Antibody Fv variants against a DUF5678 domain-containing protein

The target is a DUF5678 domain-containing protein from the TACK group.

Target sequence: MAVTQDFNWITQRYPELQRKYPSRYIAVKNGKVVASGRDFGKVYDAAVRRVKKDFVTGYILSGEPFVLDTRLQHLHYTV

Starting Fv, with the heavy chain (HC) and light chain (LC) each numbered sequentially: VH: QVQLQESGAGLVKPSETLSLTCGVAGGSISNYYWSWIRQPPGKGLEWIGEINDNGNTNYNPSLKSRVTISVDTSKSQFSLKLSSVTAADTAVYYCARGGGNSGLDDYFAYWGQGTLVTVSS VL: DIQMTQSPSILSASVGDRVTITCRASQSVLNYLAWYQQKPGKAPTLVIYDASKLQSGVPSRFSGTESGTEFTLTISSLQPDDFATYYCQQANEAPYTFGQGTKLEIK

The two are predicted to dock like this:
Amino acid sequence: MAVTQDFNWITQRYPELQRKYPSRYIAVKNGKVVASGRDFGKVYDAAVRRVKKDFVTGYILSGEPFVLDTRLQHLHYTV
Amino acid sequence: QVQLQESGAGLVKPSETLSLTCGVAGGSISNYYWSWIRQPPGKGLEWIGEINDNGNTNYNPSLKSRVTISVDTSKSQFSLKLSSVTAADTAVYYCARGGGNSGLDDYFAYWGQGTLVTVSS
Amino acid sequence: DIQMTQSPSILSASVGDRVTITCRASQSVLNYLAWYQQKPGKAPTLVIYDASKLQSGVPSRFSGTESGTEFTLTISSLQPDDFATYYCQQANEAPYTFGQGTKLEIK
């Protein structure tokens, strides 16, 4: 399932995402960031416009890497 | 309407620390990221880093080892310290408002007037 | 880091001309691109955000477009107030980076 793969993609790359998108929401589909920003509503709407559905959204924490399970609590699937 | 004003010493000796403060007036410091941006004379713009009202910072990797940005919400101020300066750090330093919960992403619609800091013996 | 390359570095033009300034990103920045105007001794002012949206108070002769990783700023009929240096800036990922600038000069 592509959404499951995108969830794993974020988990595996979280330190890189913290460097590029610190303190930002992101939307991911097929291993690509398709929207990002400080406002969840704008990120969600941009993702729907660009890729319609079946993308993962999440908030990227700033700072040093945290335990992945704690950080994954900020991720959720959107249809 | 938000107004930003840089202050601090305009002359810094090599190897010392550059220190600037940005005062924020006419609006809340909360719920935004606040940036320092510099421009060497006759050259382009470089983003230094940002801070929000909770003290969360993000720095340009090219400067990260020498940069500290801090915030004092009770004074509506945020500050820049750049350690171990050389002539290459001579620039106009701007503070600017970045993204927030209700606002623009990391576009800078509000800037201070800028302050020149010269690094010289 | 995403590199932003502007062209031309210097553009000479006359009042009334249509001018176009180009900015190319080294990789995708989606539409997270801004244009700034800067006059000597002054801070930059935001002109265009989200690649094509006009900032409040900016004259409608300014417009922005995008095609892939290339972005353009167009001034449809150049006015005396428009002679300045222009910078693009990507806001897709940190560190946020600026183009090297395009100086728009009177011919």

All structures and binding outcomes here come from a structure prediction model, and none has been measured.

Design 1. Changing HC Glu50 to Met and HC Gly100 to Leu is predicted to diminish binding relative to the starting Fv, which serves as the baseline. HC Glu50 in CDR-H2 forms a salt bridge with target Arg38, which HC Gly100 in CDR-H3 just grazes. The variant has no reliable pose. Losing the charge pair and crowding the arginine are both plausible causes.

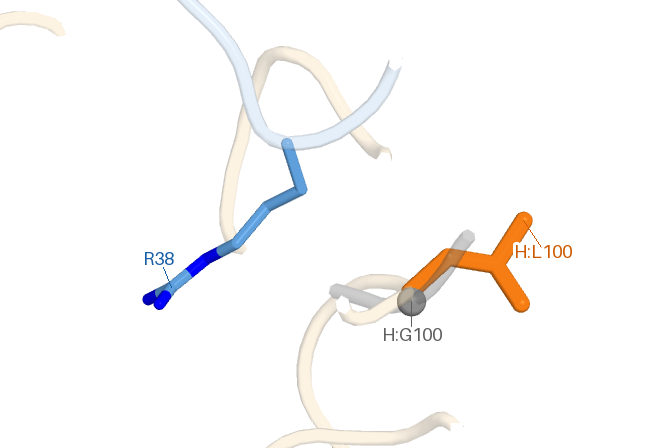
HC Gly100 to Leu is overlaid near target Arg38, with the old residue in gray, the new one in orange and the target in blue. Throughout, dashed lines are the polar contacts of just the one model drawn; only those that persist from model to model count as bonds in the text.

Design 2. With HC Gly100 to Lys alone, predicted affinity is far lower. The model cannot place this variant with confidence. Lysine brings bulk and positive charge to a position near target Arg38, and the two designs that replace this glycine suggest there is little room for a long side chain.

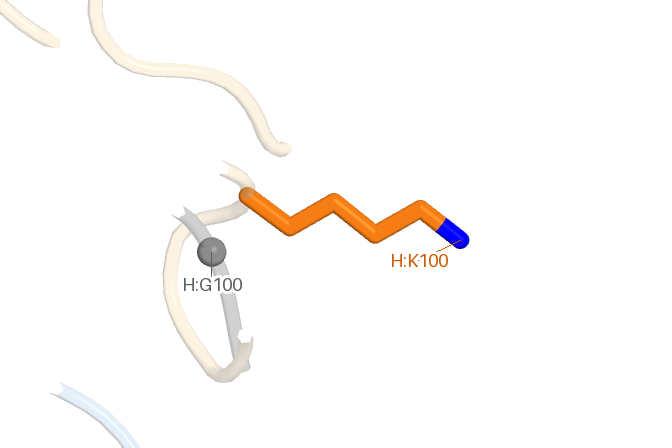
HC Gly100 to Lys is shown with no target residue close enough to draw.

Design 3. HC Gly99 to Gln and LC Ala91 to Asp are together predicted to destabilize the complex severely. In the baseline, HC Gly99 in CDR-H3 brushes target Arg38, and the backbone of LC Ala91 in CDR-L3 hydrogen-bonds to target Arg24. The new contacts are uncertain. An acid might seem to suit these arginines, but either larger side chain may crowd them.

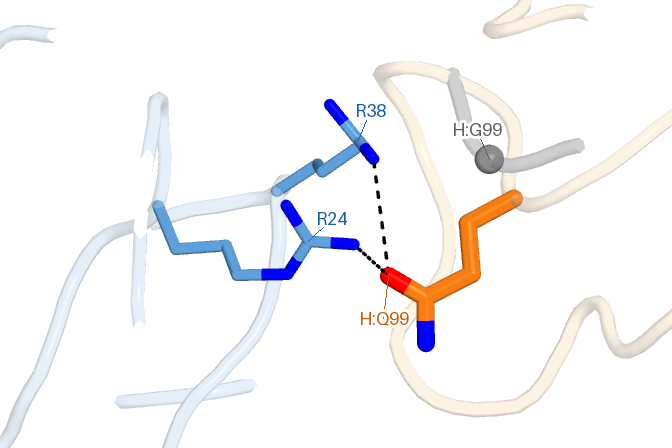
HC Gly99 to Gln appears with target Arg24 and Arg38.

Design 4. An Fv with HC Tyr33 to Leu and LC Ala94 to Trp is much less likely to bind, by the model. HC Tyr33 in CDR-H1 hydrogen-bonds to target Ser23 and lies against both it and target Arg38. LC Ala94 in CDR-L3 rests on target Pro22 and makes a backbone-to-backbone hydrogen bond with target Lys20. No dependable pose emerges, but leucine lacks the ring and hydroxyl, and tryptophan may be too large for so close an approach.

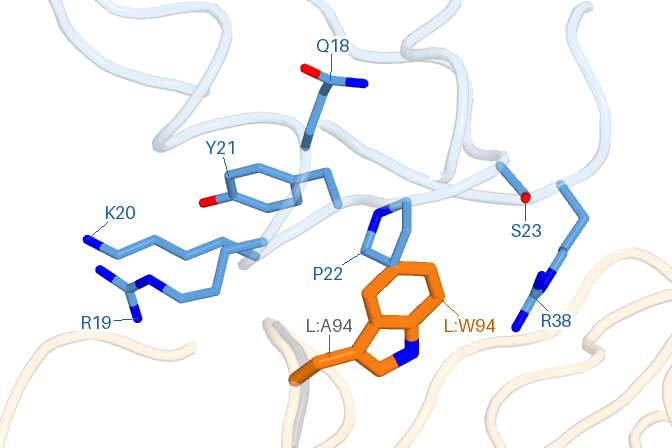
LC Ala94 to Trp is overlaid beside target Gln18 through Ser23 and Arg38.

Design 5. HC Asn56 to Leu is predicted to diminish binding sharply. This CDR-H2 asparagine makes only a glancing contact with target Ser62, and the leucine variant cannot be placed reliably. A polar side chain may suit the spot, though so faint a contact does not explain the size of the loss.

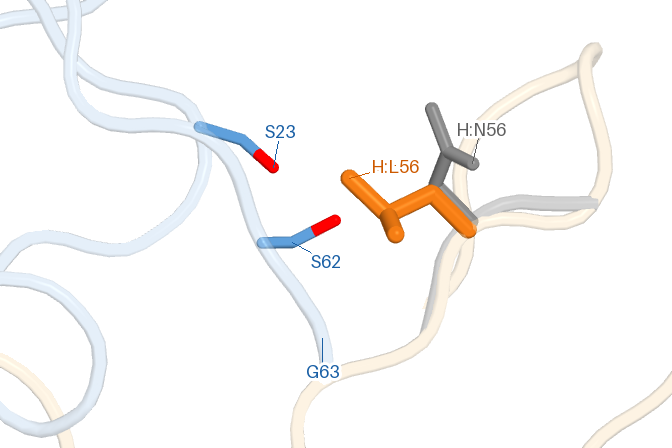
HC Asn56 to Leu is overlaid near target Ser23, Ser62 and Gly63.

Design 6. Changing LC Tyr32 to His lowers predicted affinity. The CDR-L1 tyrosine sits against target Ser36 and hydrogen-bonds to its backbone and to target Arg50. The variant's pose is uncertain, but the shorter histidine probably cannot reach both partners.

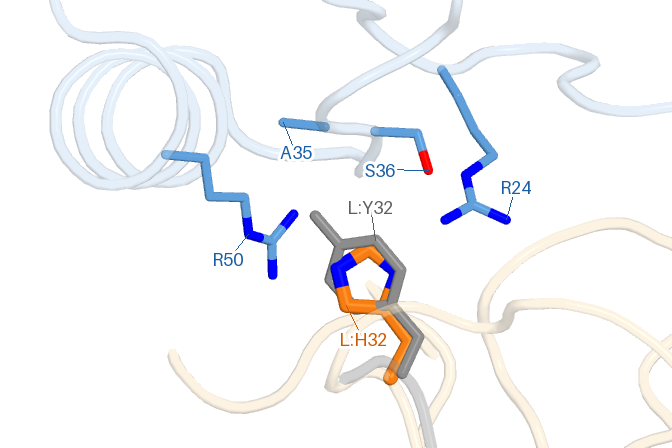
LC Tyr32 to His is shown with target Arg24, Ala35, Ser36 and Arg50.

Design 7. HC Asn58 to Ser with LC Ala94 to Thr is predicted to destabilize the complex greatly. HC Asn58 in CDR-H2 and LC Ala94 both lean on target Pro22, and the model settles on no clear arrangement once they are replaced. Serine may leave a gap, or the branched threonine may disturb the backbone bond to target Lys20.

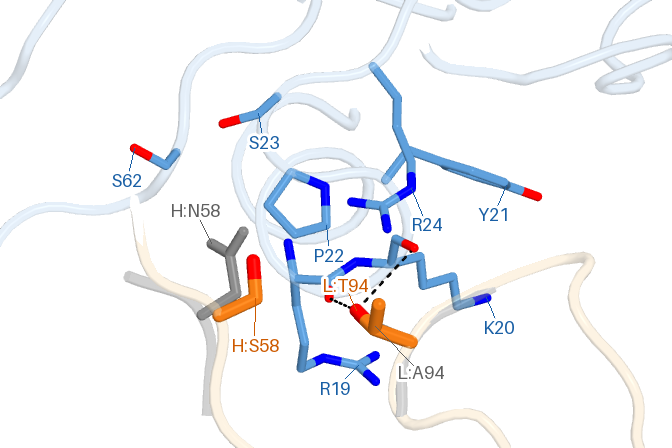
LC Ala94 to Thr and HC Asn58 to Ser appear with target Arg19 through Arg24 and Ser62.

Design 8. HC Ser102 to Lys is predicted to boost binding. The CDR-H3 serine has no lasting contact with the target, whereas the lysine just reaches target Asp39. The contact is slight, so attraction between opposite charges is a likelier reason than close packing. This design becomes the baseline.

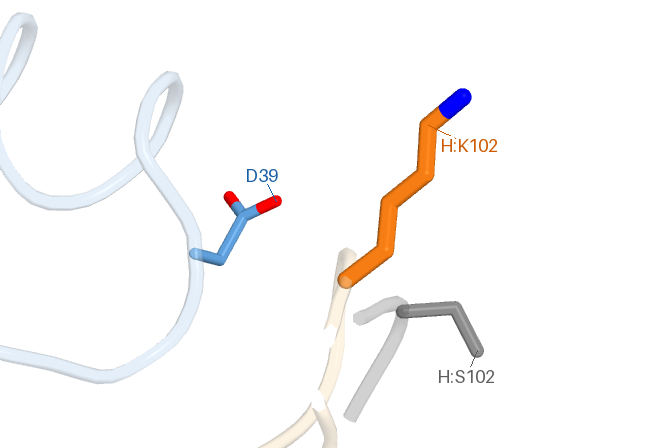
HC Ser102 to Lys is overlaid near target Asp39.

Design 9. With HC Gly103 to Glu and LC Tyr96 to Trp, predicted affinity is higher. In CDR-H3, the backbone hydrogen bond from HC position 103 moves from target Asp39 to target Lys42. In CDR-L3, the tyrosine's hydrogen bonds to target Arg24 and Arg38 give way to tryptophan packing against Arg24. HC Glu50 gains a salt bridge with target Arg24, and HC Asp105 bonds to the backbone of target Arg38. Meanwhile, LC Ala91 loses its bond to target Arg24 and LC Tyr32 its packing against target Ala35. A broad ring against arginine and an acid near lysine could each help. Both edits are carried forward.

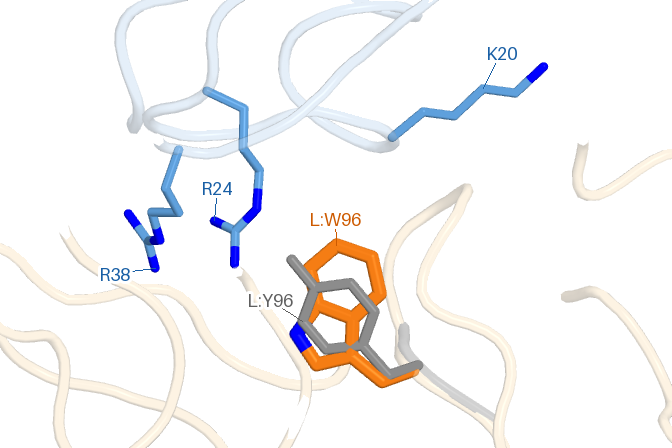
LC Tyr96 to Trp is shown with target Lys20, Arg24 and Arg38.

Design 10. HC Glu103 to Asp and LC Tyr32 to Phe make the Fv far less likely to bind, by the model. No trustworthy pose remains. Phenylalanine lacks the hydroxyl that can bond to target Ser36 and Arg50, a cost that would agree with design 6. Aspartate may also alter the loop whose backbone meets target Lys42, so neither edit can take all the blame.

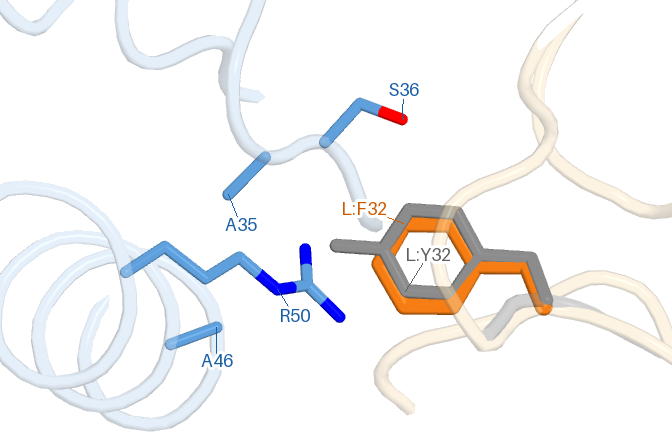
LC Tyr32 to Phe appears with target Ala35, Ser36, Ala46 and Arg50.

Design 11. Changing HC Asn56 to Met is predicted to diminish binding. In the current baseline, the asparagine hydrogen-bonds to target Ser23 and Ser62, while methionine only skims Ser62. Together with design 5, this suggests that the two serines prefer a polar partner to a hydrophobic one.

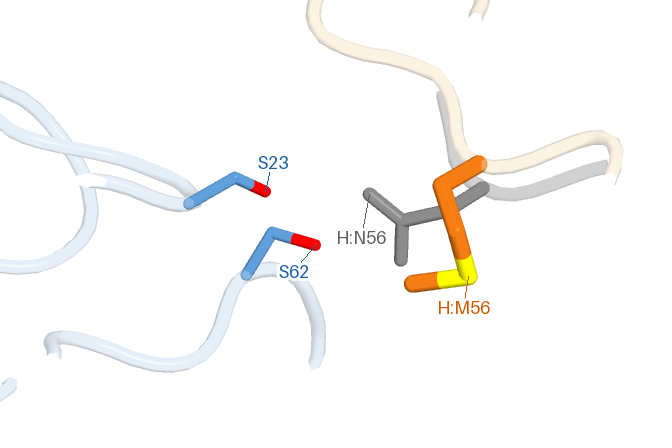
HC Asn56 to Met is shown with target Ser23 and Ser62.

Design 12. LC Ala94 to Glu is predicted to destabilize the complex strongly. Glutamate keeps the backbone bond to target Lys20 and the contact with target Pro22, and it adds packing and a salt bridge with target Arg24. However, it no longer packs against Lys20, and the pose shifts. HC Tyr33 loses its hydrogen bond to target Ser23, and HC Asn56 loses its bonds to both target serines. The new charge pair apparently fails to repay that disruption.

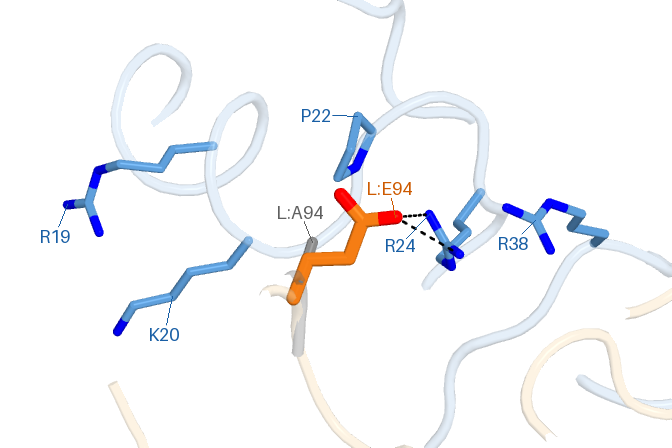
LC Ala94 to Glu appears with target Arg19, Lys20, Pro22, Arg24 and Arg38.

Design 13. An Fv with HC Asn54 to Lys and HC Ala109 to Val is more likely to bind, by the model. Neither position, in CDR-H2 and CDR-H3 respectively, holds a steady target contact before or after, so the effect seems indirect. HC Lys102 gains a salt bridge with target Asp45, and HC Asp106 settles against target Gly37 and bonds to the backbone of target Arg38. HC Asp105 gives up its own bond to that backbone and its salt bridge with target Lys42, and HC Glu50 loses its bridge to target Arg24. The contacts do not reveal which edit drives this rearrangement. Both join the baseline.

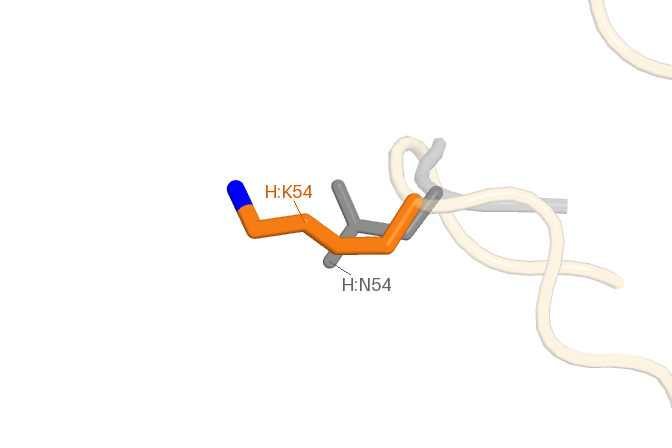
HC Asn54 to Lys is shown with no target residue close enough to draw.

Design 14. With HC Tyr107 to His and LC Trp96 to Ser, predicted affinity is much lower. HC Tyr107 in CDR-H3 lightly touches target Lys42, and LC Trp96 lies against target Arg24, but neither replacement keeps a steady contact. HC Lys102 lets go of target Asp39 and Asp45, and HC Asp106 leaves target Gly37. New packing between HC Leu104 and target Lys42 and a salt bridge from HC Asp106 to target Arg38 do not compensate. Loss of the tryptophan ring is a plausible cause, though it is not tested alone.

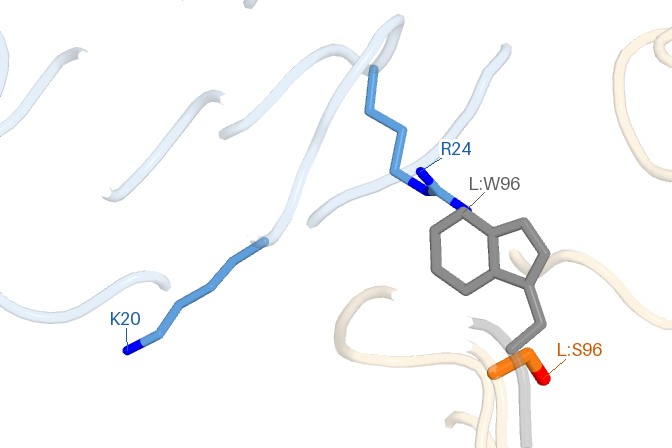
LC Trp96 to Ser appears with target Lys20 and Arg24.

Design 15. HC Tyr33 to Trp with HC Glu103 to Asp is predicted to diminish binding. Tryptophan still rests against target Ser23 and Arg38 but lacks the hydrogen bond to the serine, and aspartate loses the glutamate's faint contact with target Lys42. HC Lys102 and HC Asp106 change contacts just as in design 14. The missing bond or the rearranged CDR-H3 contacts could be responsible.

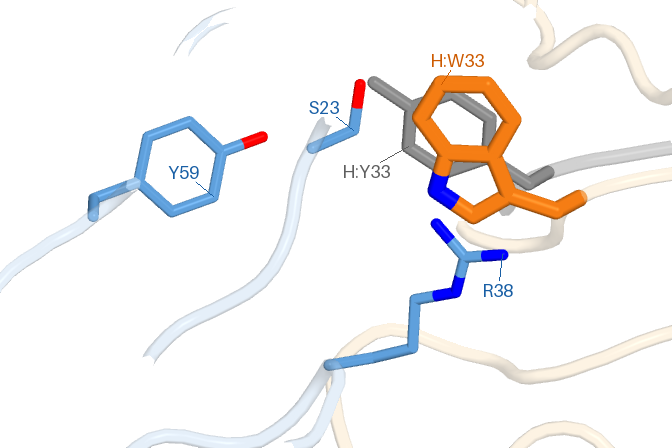
HC Tyr33 to Trp is shown with target Ser23, Arg38 and Tyr59.

Design 16. Changing HC Asp105 to Ser and LC Asn31 to His is predicted to destabilize the complex severely. In the baseline, HC Asp105 lies against target Arg38, and LC Asn31 in CDR-L1 hydrogen-bonds to target Arg50. The variant's placement is unresolved. Serine removes a negative charge beside one arginine, and histidine may fit poorly against the other.

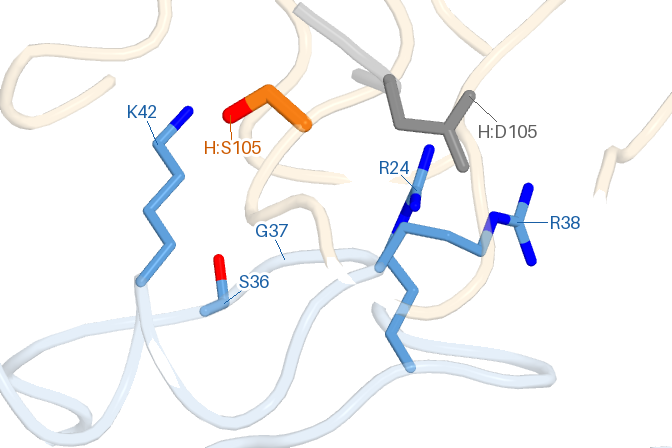
HC Asp105 to Ser is overlaid near target Arg24, Ser36, Gly37, Arg38 and Lys42.

Design 17. LC Leu30 to Tyr and LC Asn92 to Glu give far lower predicted affinity. In CDR-L1, tyrosine keeps the leucine's contact with target Arg50, adds one with target Val34 and bonds to the backbone of target Val33. In CDR-L3, the asparagine only brushes target Lys20, Tyr21 and Ser36, whereas glutamate hydrogen-bonds to Tyr21 and, through its backbone, to Ser36. HC Pro61 also meets target Arg19. These gains do not explain the outcome, which may instead reflect HC Lys102 losing its salt bridge with target Asp45 and HC Asp106 leaving target Gly37.

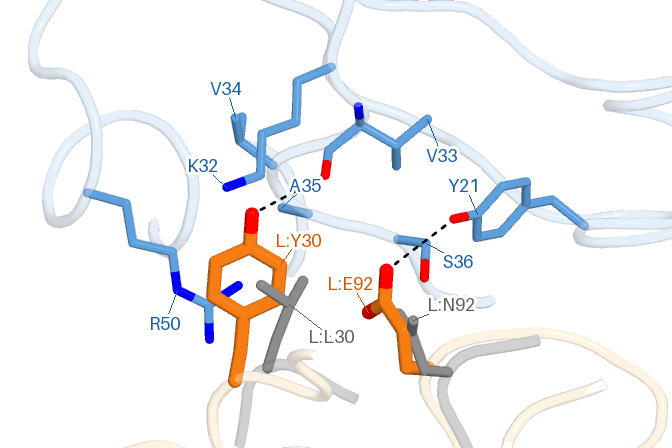
LC Leu30 to Tyr and LC Asn92 to Glu appear with target Tyr21, Lys32 through Ser36 and Arg50.

The best overall is design 13, whose predicted affinity is far higher than that of the starting Fv. It carries HC Asn54 to Lys, HC Ser102 to Lys, HC Gly103 to Glu, HC Ala109 to Val and LC Tyr96 to Trp.

Final sequence: VH: QVQLQESGAGLVKPSETLSLTCGVAGGSISNYYWSWIRQPPGKGLEWIGEINDKGNTNYNPSLKSRVTISVDTSKSQFSLKLSSVTAADTAVYYCARGGGNKELDDYFVYWGQGTLVTVSS VL: DIQMTQSPSILSASVGDRVTITCRASQSVLNYLAWYQQKPGKAPTLVIYDASKLQSGVPSRFSGTESGTEFTLTISSLQPDDFATYYCQQANEAPWTFGQGTKLEIK

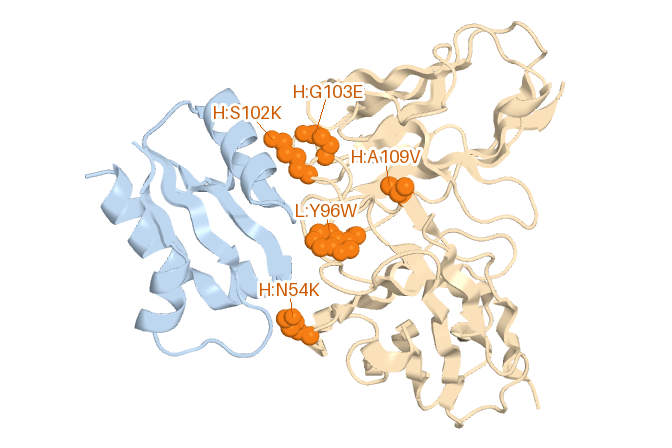
The whole final complex shows the target in pale blue, the Fv in pale orange and the side chains that differ from the start as orange spheres.

The predictions favor acids facing this target's basic residues: HC Glu50 and HC Asp105 at target Arg38, HC Asp106 at target Arg24 and Lys42, and LC Asp50 at target Lys42. They also favor a positive charge, HC Lys102, beside target Asp39 and Asp45. Aromatic rings carry much of the rest, with LC Trp96 against target Arg24, HC Tyr33 bonding to target Ser23, and LC Tyr32 linking target Ser36 and Arg50. Asparagine suits HC positions 56 and 58, near target Pro22, Ser23 and Ser62, and LC position 31, which joins LC Leu30 at target Arg50.

By the model, LC Ala94, HC Gly100 and probably HC Gly99 are best kept small, and hydrophobic replacements for HC Asn56 or substitutes for the two hydrogen-bonding tyrosines are best avoided. Several of these preferences rest on paired edits and remain tentative. The predictions also disfavor adding local contacts at the expense of the hydrogen bonds to target Ser23 or the CDR-H3 contacts with target Gly37 and Asp45.